# Tuning a minibinder against a bacterial phosphoesterase

The starting design is an 81-residue minibinder that lays its first helix across a phosphoesterase from a Deltaproteobacteria bacterium, with a loop and several strands extending the interface.

Target sequence: MIIGIIADSHDNVPVVKKAIAFLNEKNVNMVIHAGDYVAPFTVRLFKEFNCPWIGVFGNNDGEKKGLTVVSENRIQEPPYELNLGGKSVYIAHDIFPEFPDGNVPGRDIIISGHSHNASVEKRGNQVYINPGELCGYVSGKCTIALLDTEKLEAEIVEIK

Starting binder: LPPHYRLLERRVVDEDQAIEALDAAQQAPGGRPLVPSQSRERGDEVTYEAVFENGLVIDIVARDGQLTLFISIDEEIARRQ

Structure prediction before any mutation:
Amino acid sequence: MIIGIIADSHDNVPVVKKAIAFLNEKNVNMVIHAGDYVAPFTVRLFKEFNCPWIGVFGNNDGEKKGLTVVSENRIQEPPYELNLGGKSVYIAHDIFPEFPDGNVPGRDIIISGHSHNASVEKRGNQVYINPGELCGYVSGKCTIALLDTEKLEAEIVEIK
Amino acid sequence: LPPHYRLLERRVVDEDQAIEALDAAQQAPGGRPLVPSQSRERGDEVTYEAVFENGLVIDIVARDGQLTLFISIDEEIARRQ
């Protein structure tokens, strides 16, 4: 499966629209949003995905009832775990409160956001993915990740 | 509204109109927010505020399923420019 991974969109409407268009053109199988959407009304834009999407709440997602309604229950409390393409997936906006040393044992794929720093790190048989910030407000770069669950490989893609 | 805000526009909007207003502000010159947008709750009211480097302020207030858009200039930020 090919998974689109985004996080920290922080209501940047123009860039969210570009990311949706990009991911739709790639025909990814699913999109995961690792948190920090902020306003429920901007989450309406994600209805334009041509594939299923899911997510978790981030630390700036205080209006959870509004986010739950607009997303049609696609946004879950972190941590959220599922299987994709025969791989175990762990999703949290910030992994450190539960795992202070940054190691999440017993899962194939670890997805997080929060730091606004894009990274892909293989650790033994695990891959750790932060897509970076979609909003670009902190780093100056708007990024996403593309994950191949069969190869257990991911790449960071800049949205321009 | 804070006393240093100069109100430019106030209107009831739907979600698409709120998105359009935010989109326009974010694409304008100086449309980079000073901080990422934030929400705050006060009673049954939720405010989503974006304050931009150019002094523009977008507030969207949600109450009882209604959105109200406020467009303002932060006069303290505008003076510093």

The binder's helix covers target V13, P14 and F41 and forms salt bridges with target K17 and R44. The following loop runs past target H10, D11 and Y137, while the strands face target A39 to F41 and E63.

All structures here are models, and the effects on binding are predicted from them, not measured. Each mutant is built from and compared with the reference, the best design up to that point.

## The sheet's aromatic contact

What does Y48L do? Binder Y48, on the third strand, rests against target A39, P40, F41 and E63. With leucine there, the design is expected to be a much weaker binder. It has no reliable modelled pose, so its contacts are unknown, but leucine probably lacks the reach and flat face of the ring.

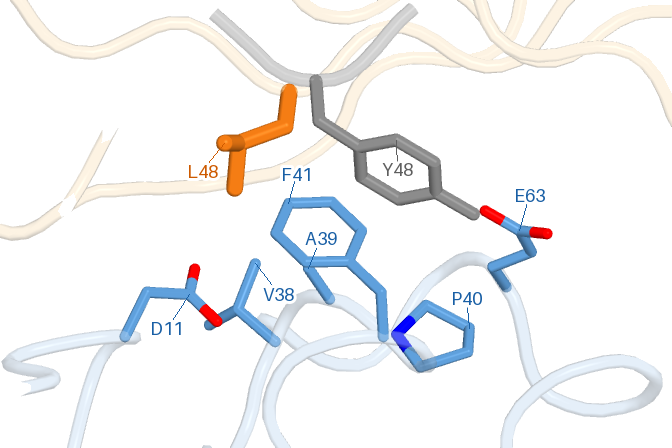
Y48L beside target A39, P40, F41 and E63, with the old side chain in gray, the new one in orange and target residues in blue. Only one of the repeated predictions is pictured each time, with dashes for its possible hydrogen bonds; the description keeps to bonds found in a majority of the models.

How about Y48Q, a polar replacement for the same ring? Again, a much weaker binder is expected, and the model cannot place it with confidence. Since neither a greasy nor a polar substitute works, the aromatic shape itself seems to matter.

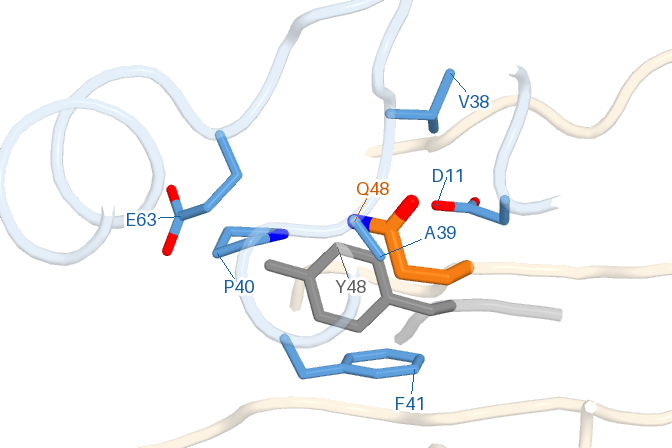
Y48Q with target A39, P40, F41 and E63.

## Along the helix and into the loop

What happens when Q26V is paired with I60F? Binder Q26, on the helix, hydrogen-bonds to target Y137 and the backbone of D11 and V13, and lies against N12 and P14. Binder I60, on the fourth strand, touches target F41. This mutant is expected to be a far weaker binder, with no dependable pose. Valine cannot make those side-chain hydrogen bonds and phenylalanine may crowd F41, but either edit could be responsible.

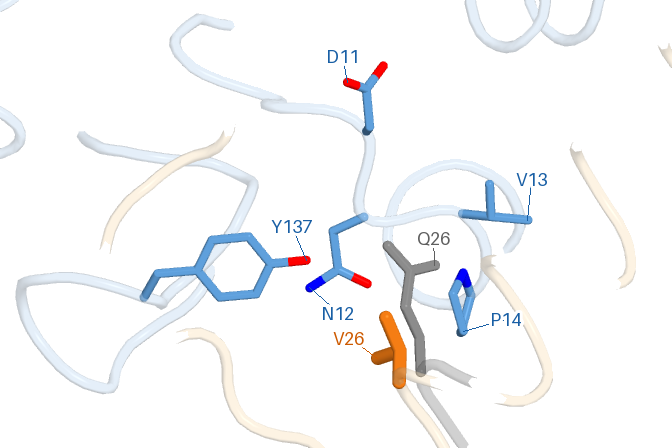
Q26V among target D11, N12, V13, P14 and Y137.

Do Q27T and R63K make a difference? Binder Q27 leans on target P14 from the helix, while binder R63, on the fourth strand, has no lasting target contact. Predicted binding is about the same, and the reference stays. Threonine only grazes P14 and lysine makes no steady contact, suggesting that close packing at 27 is dispensable.

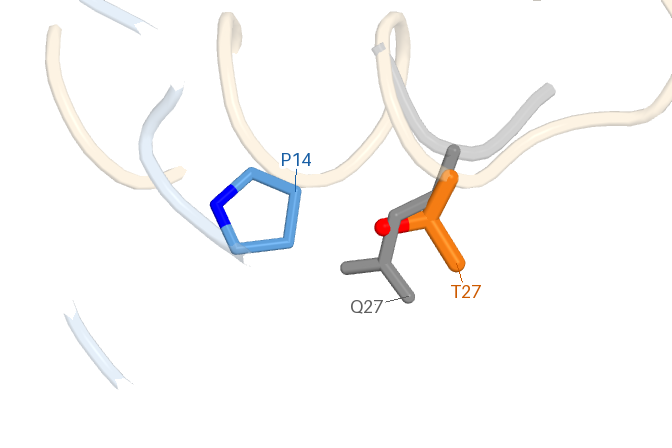
Q27T next to target P14.

And S37N, in the loop? Binder S37 hydrogen-bonds to target D11. The mutant is expected to bind about as well as the reference and is not kept. Asparagine bonds to the backbone of target H10 instead, and binder Y48 picks up target V38. It looks like an even trade between small polar side chains.

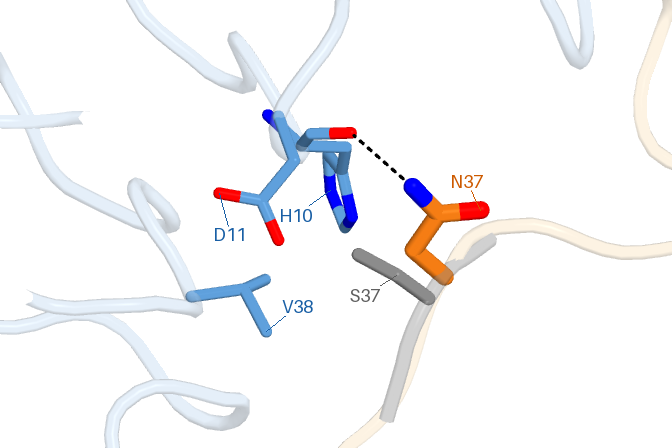
S37N near target H10, D11 and V38.

What if Q27L replaces the glutamine against target P14? The expected result is a much weaker binder, without a trustworthy pose. Contacts offer no explanation, though the tolerance for threonine hints that this position prefers a polar residue.

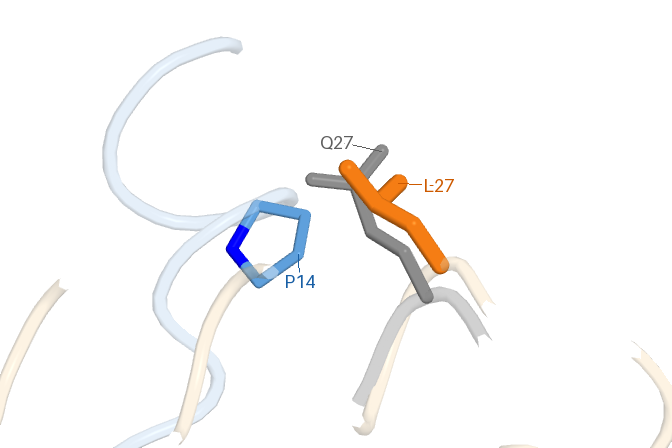
Q27L beside target P14.

How do Q27F and S37Y fare together? They put rings in place of the glutamine on target P14 and the serine bonded to target D11. This design is expected to be a far weaker binder, and it finds no convincing pose. That fits a dislike of greasy residues at 27, but the tyrosine could be just as much to blame.

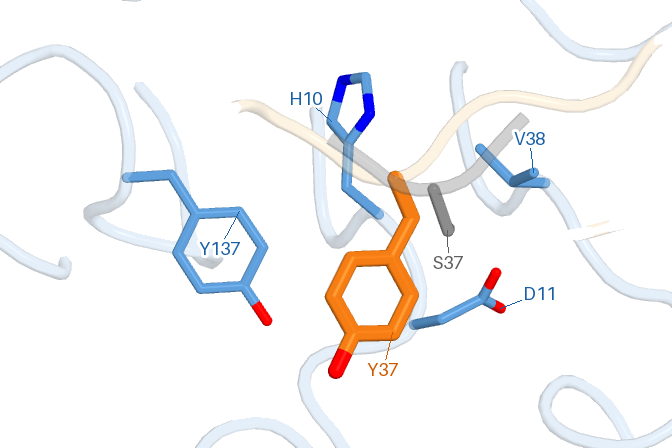
S37Y with target H10, D11, V38 and Y137.

## Charged contacts

What comes of D23F? Binder D23, on the helix, touches target V13 and P14 and forms a salt bridge with K17. The mutant is expected to be a weaker binder. Phenylalanine keeps the packing but cannot pair with the lysine. Binder I19 also loses target L45, and binder Q26 loses target N12 and Y137. The loop gains contacts with target H10 and V138, apparently too little to compensate.

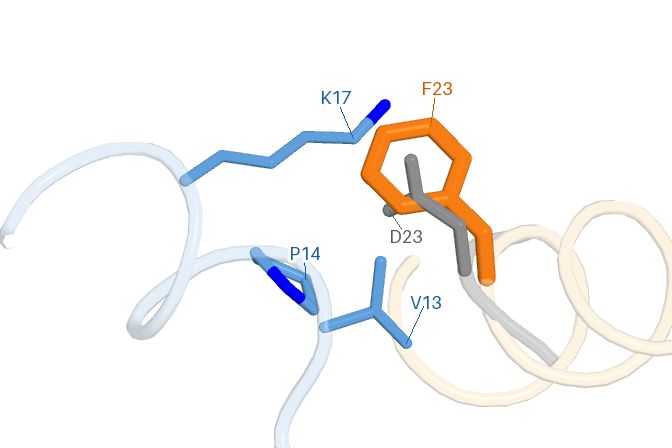
D23F facing target V13, P14 and K17.

What about D16G, which removes a salt bridge between the helix and target R44? A weaker binder is expected, and its pose is uncertain. The lost charge pair is one plausible cause, and glycine's tendency to loosen helices is another.

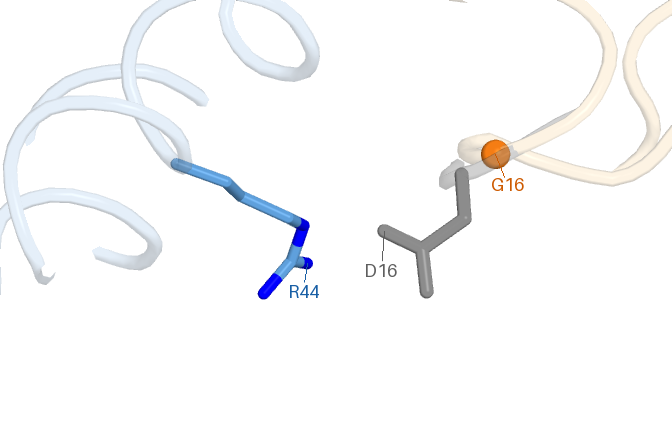
D16G opposite target R44.

How does E41R play out? Binder E41, on the second strand, sits close to target E63, which is also negative. This mutant is expected to be a much stronger binder, and it becomes the reference. Arginine forms a salt bridge with E63, while binder S37 adds a hydrogen bond to the backbone of target H10 and packs against D11. Turning repulsion into attraction probably drives the gain.

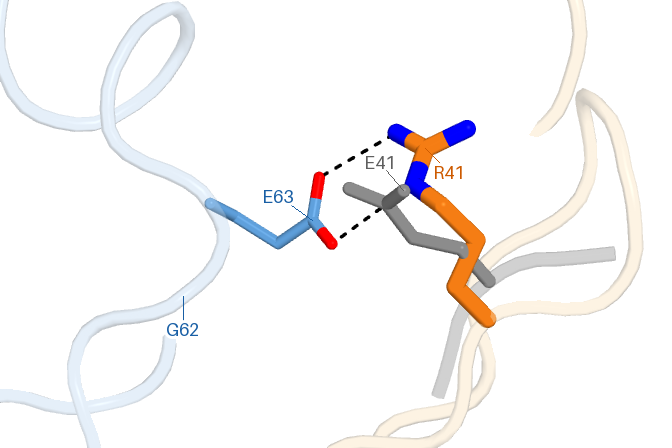
E41R beside target G62 and E63.

## Around the middle of the interface

What does A50Q bring? Binder A50, on the third strand, makes no steady contact with the target. With glutamine, the design is expected to be a stronger binder, so the edit joins R41 in the reference. The new side chain just brushes target H10, D11 and Y137. Binder P36 gains target V138 and binder Y48 gains target V38, although binder Q26 loses its bond to Y137. Glutamine may fill a polar gap and help its neighbours settle.

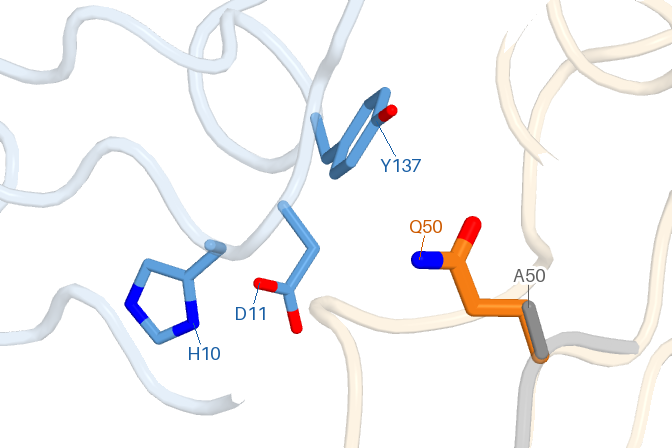
A50Q near target H10, D11 and Y137.

What follows from A18F, where the helix's alanine meets target F41? The mutant is expected to be a much weaker binder. The new ring still touches F41, but binder L22 no longer does, and binder I19 loses target L45. The extra bulk likely props the helix away from this hydrophobic patch.

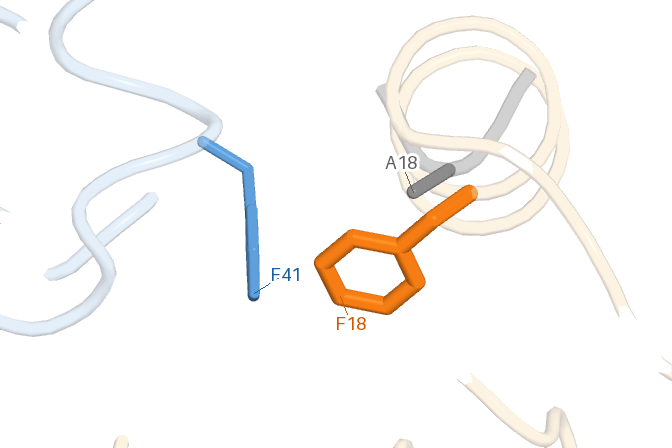
A18F against target F41.

What is the effect of Q26E with R41T? Binder Q26 bonds to the backbone of target D11 and V13 and packs against N12 and P14, while binder R41 pairs with target E63. Together the edits are expected to give a far weaker binder. Glutamate keeps the packing and the V13 bond but loses D11, probably because it has no amide hydrogen to donate. Threonine reduces the salt bridge to a hydrogen bond. The two effects cannot be separated here.

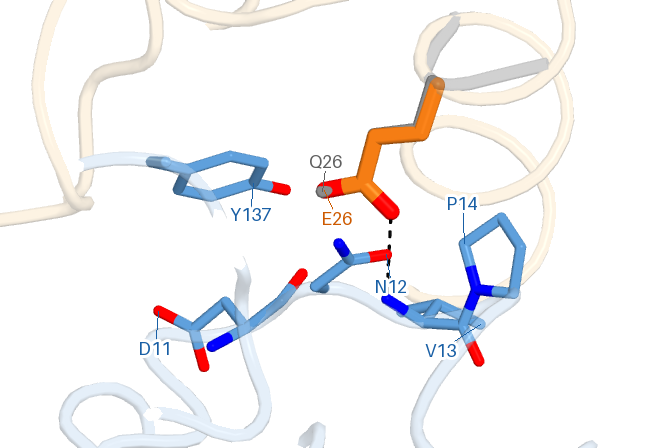
Q26E with target D11, N12, V13, P14 and Y137.

And Q26F alone, replacing that same backbone-bonded glutamine? Here too the expectation is a much weaker binder. The ring lies against target D11, N12 and P14, but the backbone hydrogen bonds are gone. Every replacement tried at 26 lacks the amide, which seems to supply something packing cannot.

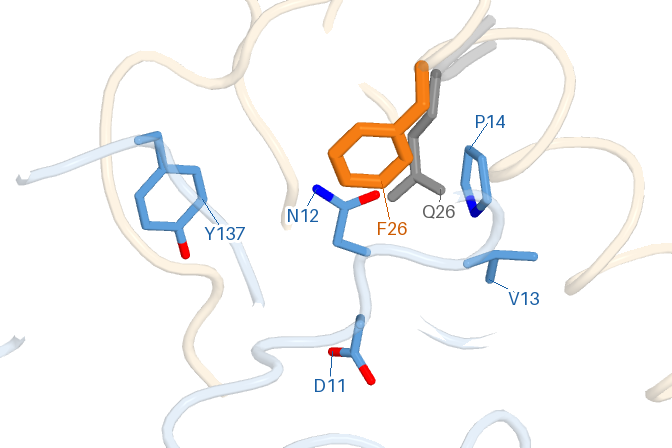
Q26F amid target D11, N12, V13, P14 and Y137.

Does Q50V matter, given that binder Q50 only skims target H10, D11 and Y137? The valine mutant is expected to be a weaker binder. Like the original alanine, it has no steady target contact, and the return of binder Q26's bond to Y137 does not rescue it. Length and polarity both plausibly help at 50.

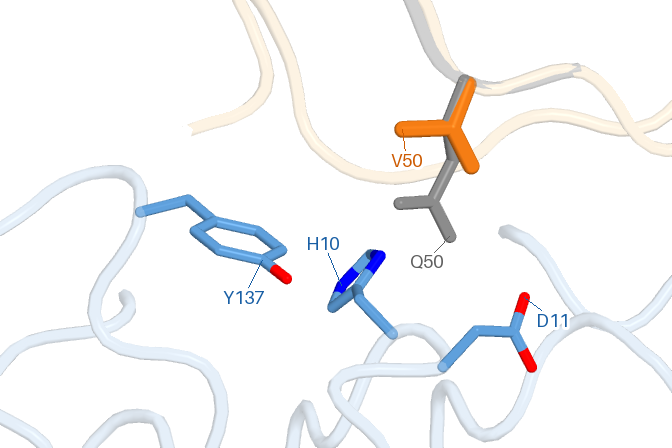
Q50V near target H10, D11 and Y137.

## The loop and its surroundings

What do P33A and G55A do together? Binder P33, in the loop, rests on target Y137, and binder G55, on the fourth strand, has no regular target contact. The pair is expected to make a stronger binder, and both edits enter the reference. A33 still rests on Y137 and A55 adds no steady contact, so the interface does not explain the gain. The binder's own backbone may benefit, but neither edit can be credited alone.

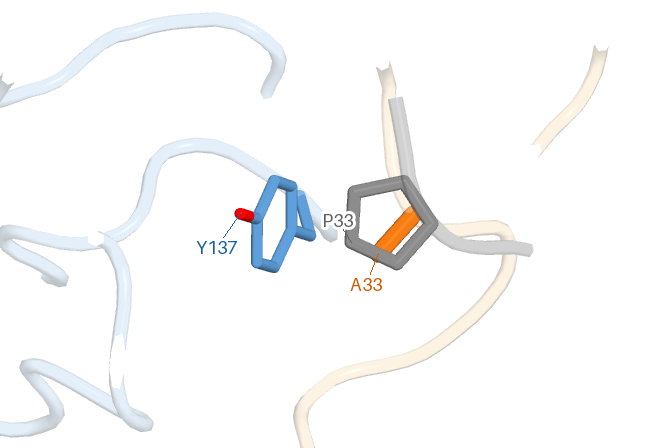
P33A beside target Y137.

What happens with E15W and S37Y? Binder E15, on the helix, packs against target F41 and R44 and forms a salt bridge with the latter. Binder S37 hydrogen-bonds to target H10 and D11. This mutant is expected to be a much weaker binder. Tryptophan spreads over target P40, F41, R44 and V70 without the salt bridge, and tyrosine only grazes target H10, V38 and N60. New contacts from binder Q26, Q38 and Q50 apparently cannot offset the lost polar interactions, though each edit's share is unknown.

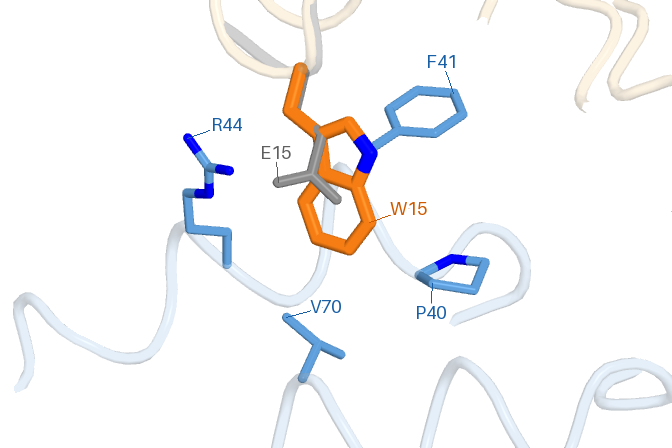
E15W with target P40, F41, R44 and V70.

How about P36I? In the reference, binder P36 nestles among target H10, H116, Y137 and V138. Isoleucine is expected to make it a weaker binder. Only the H10 contact survives, suggesting that proline's compact ring fits this spot and holds the loop in shape.

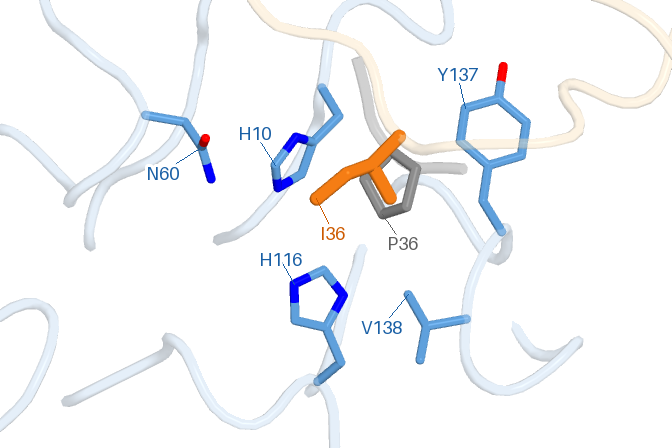
P36I among target H10, H116, Y137 and V138.

## What the target wants

The best design carries P33A, E41R, A50Q and G55A. It has a confidently modelled interface and is expected to be a much stronger binder than the start.

Final binder: LPPHYRLLERRVVDEDQAIEALDAAQQAPGGRALVPSQSRRRGDEVTYEQVFENALVIDIVARDGQLTLFISIDEEIARRQ

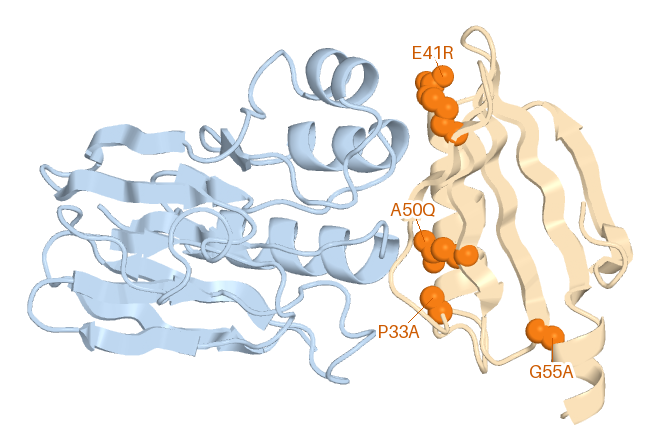
The final complex, with the target in pale blue, the binder in pale orange and side chains that differ from the start as orange spheres.

The predictions favor a close fit around target F41, with an aromatic ring at binder position 48 and a small residue at 18. Binder I19, L22, I60 and L67 complete that hydrophobic patch in the model, though none was tested alone.

Around it, they favor matched charges: arginine at binder 41 for target E63, and acids at binder 16 and 23 for target R44 and K17. Binder E15 also pairs with R44, with less direct evidence of its value.

Near target H10 to P14, the preferred binder residues are glutamine at 26 for backbone hydrogen bonds, glutamine at 50, proline at 36 and a small polar residue at 37. Binder R32 and A33 lie against target Y137, and the alanines at 33 and 55 are supported only as a pair.

The predictions argue against an acid facing target E63, bulk at binder 18, greasy residues at binder 27, and trading salt bridges or hydrogen bonds for large rings.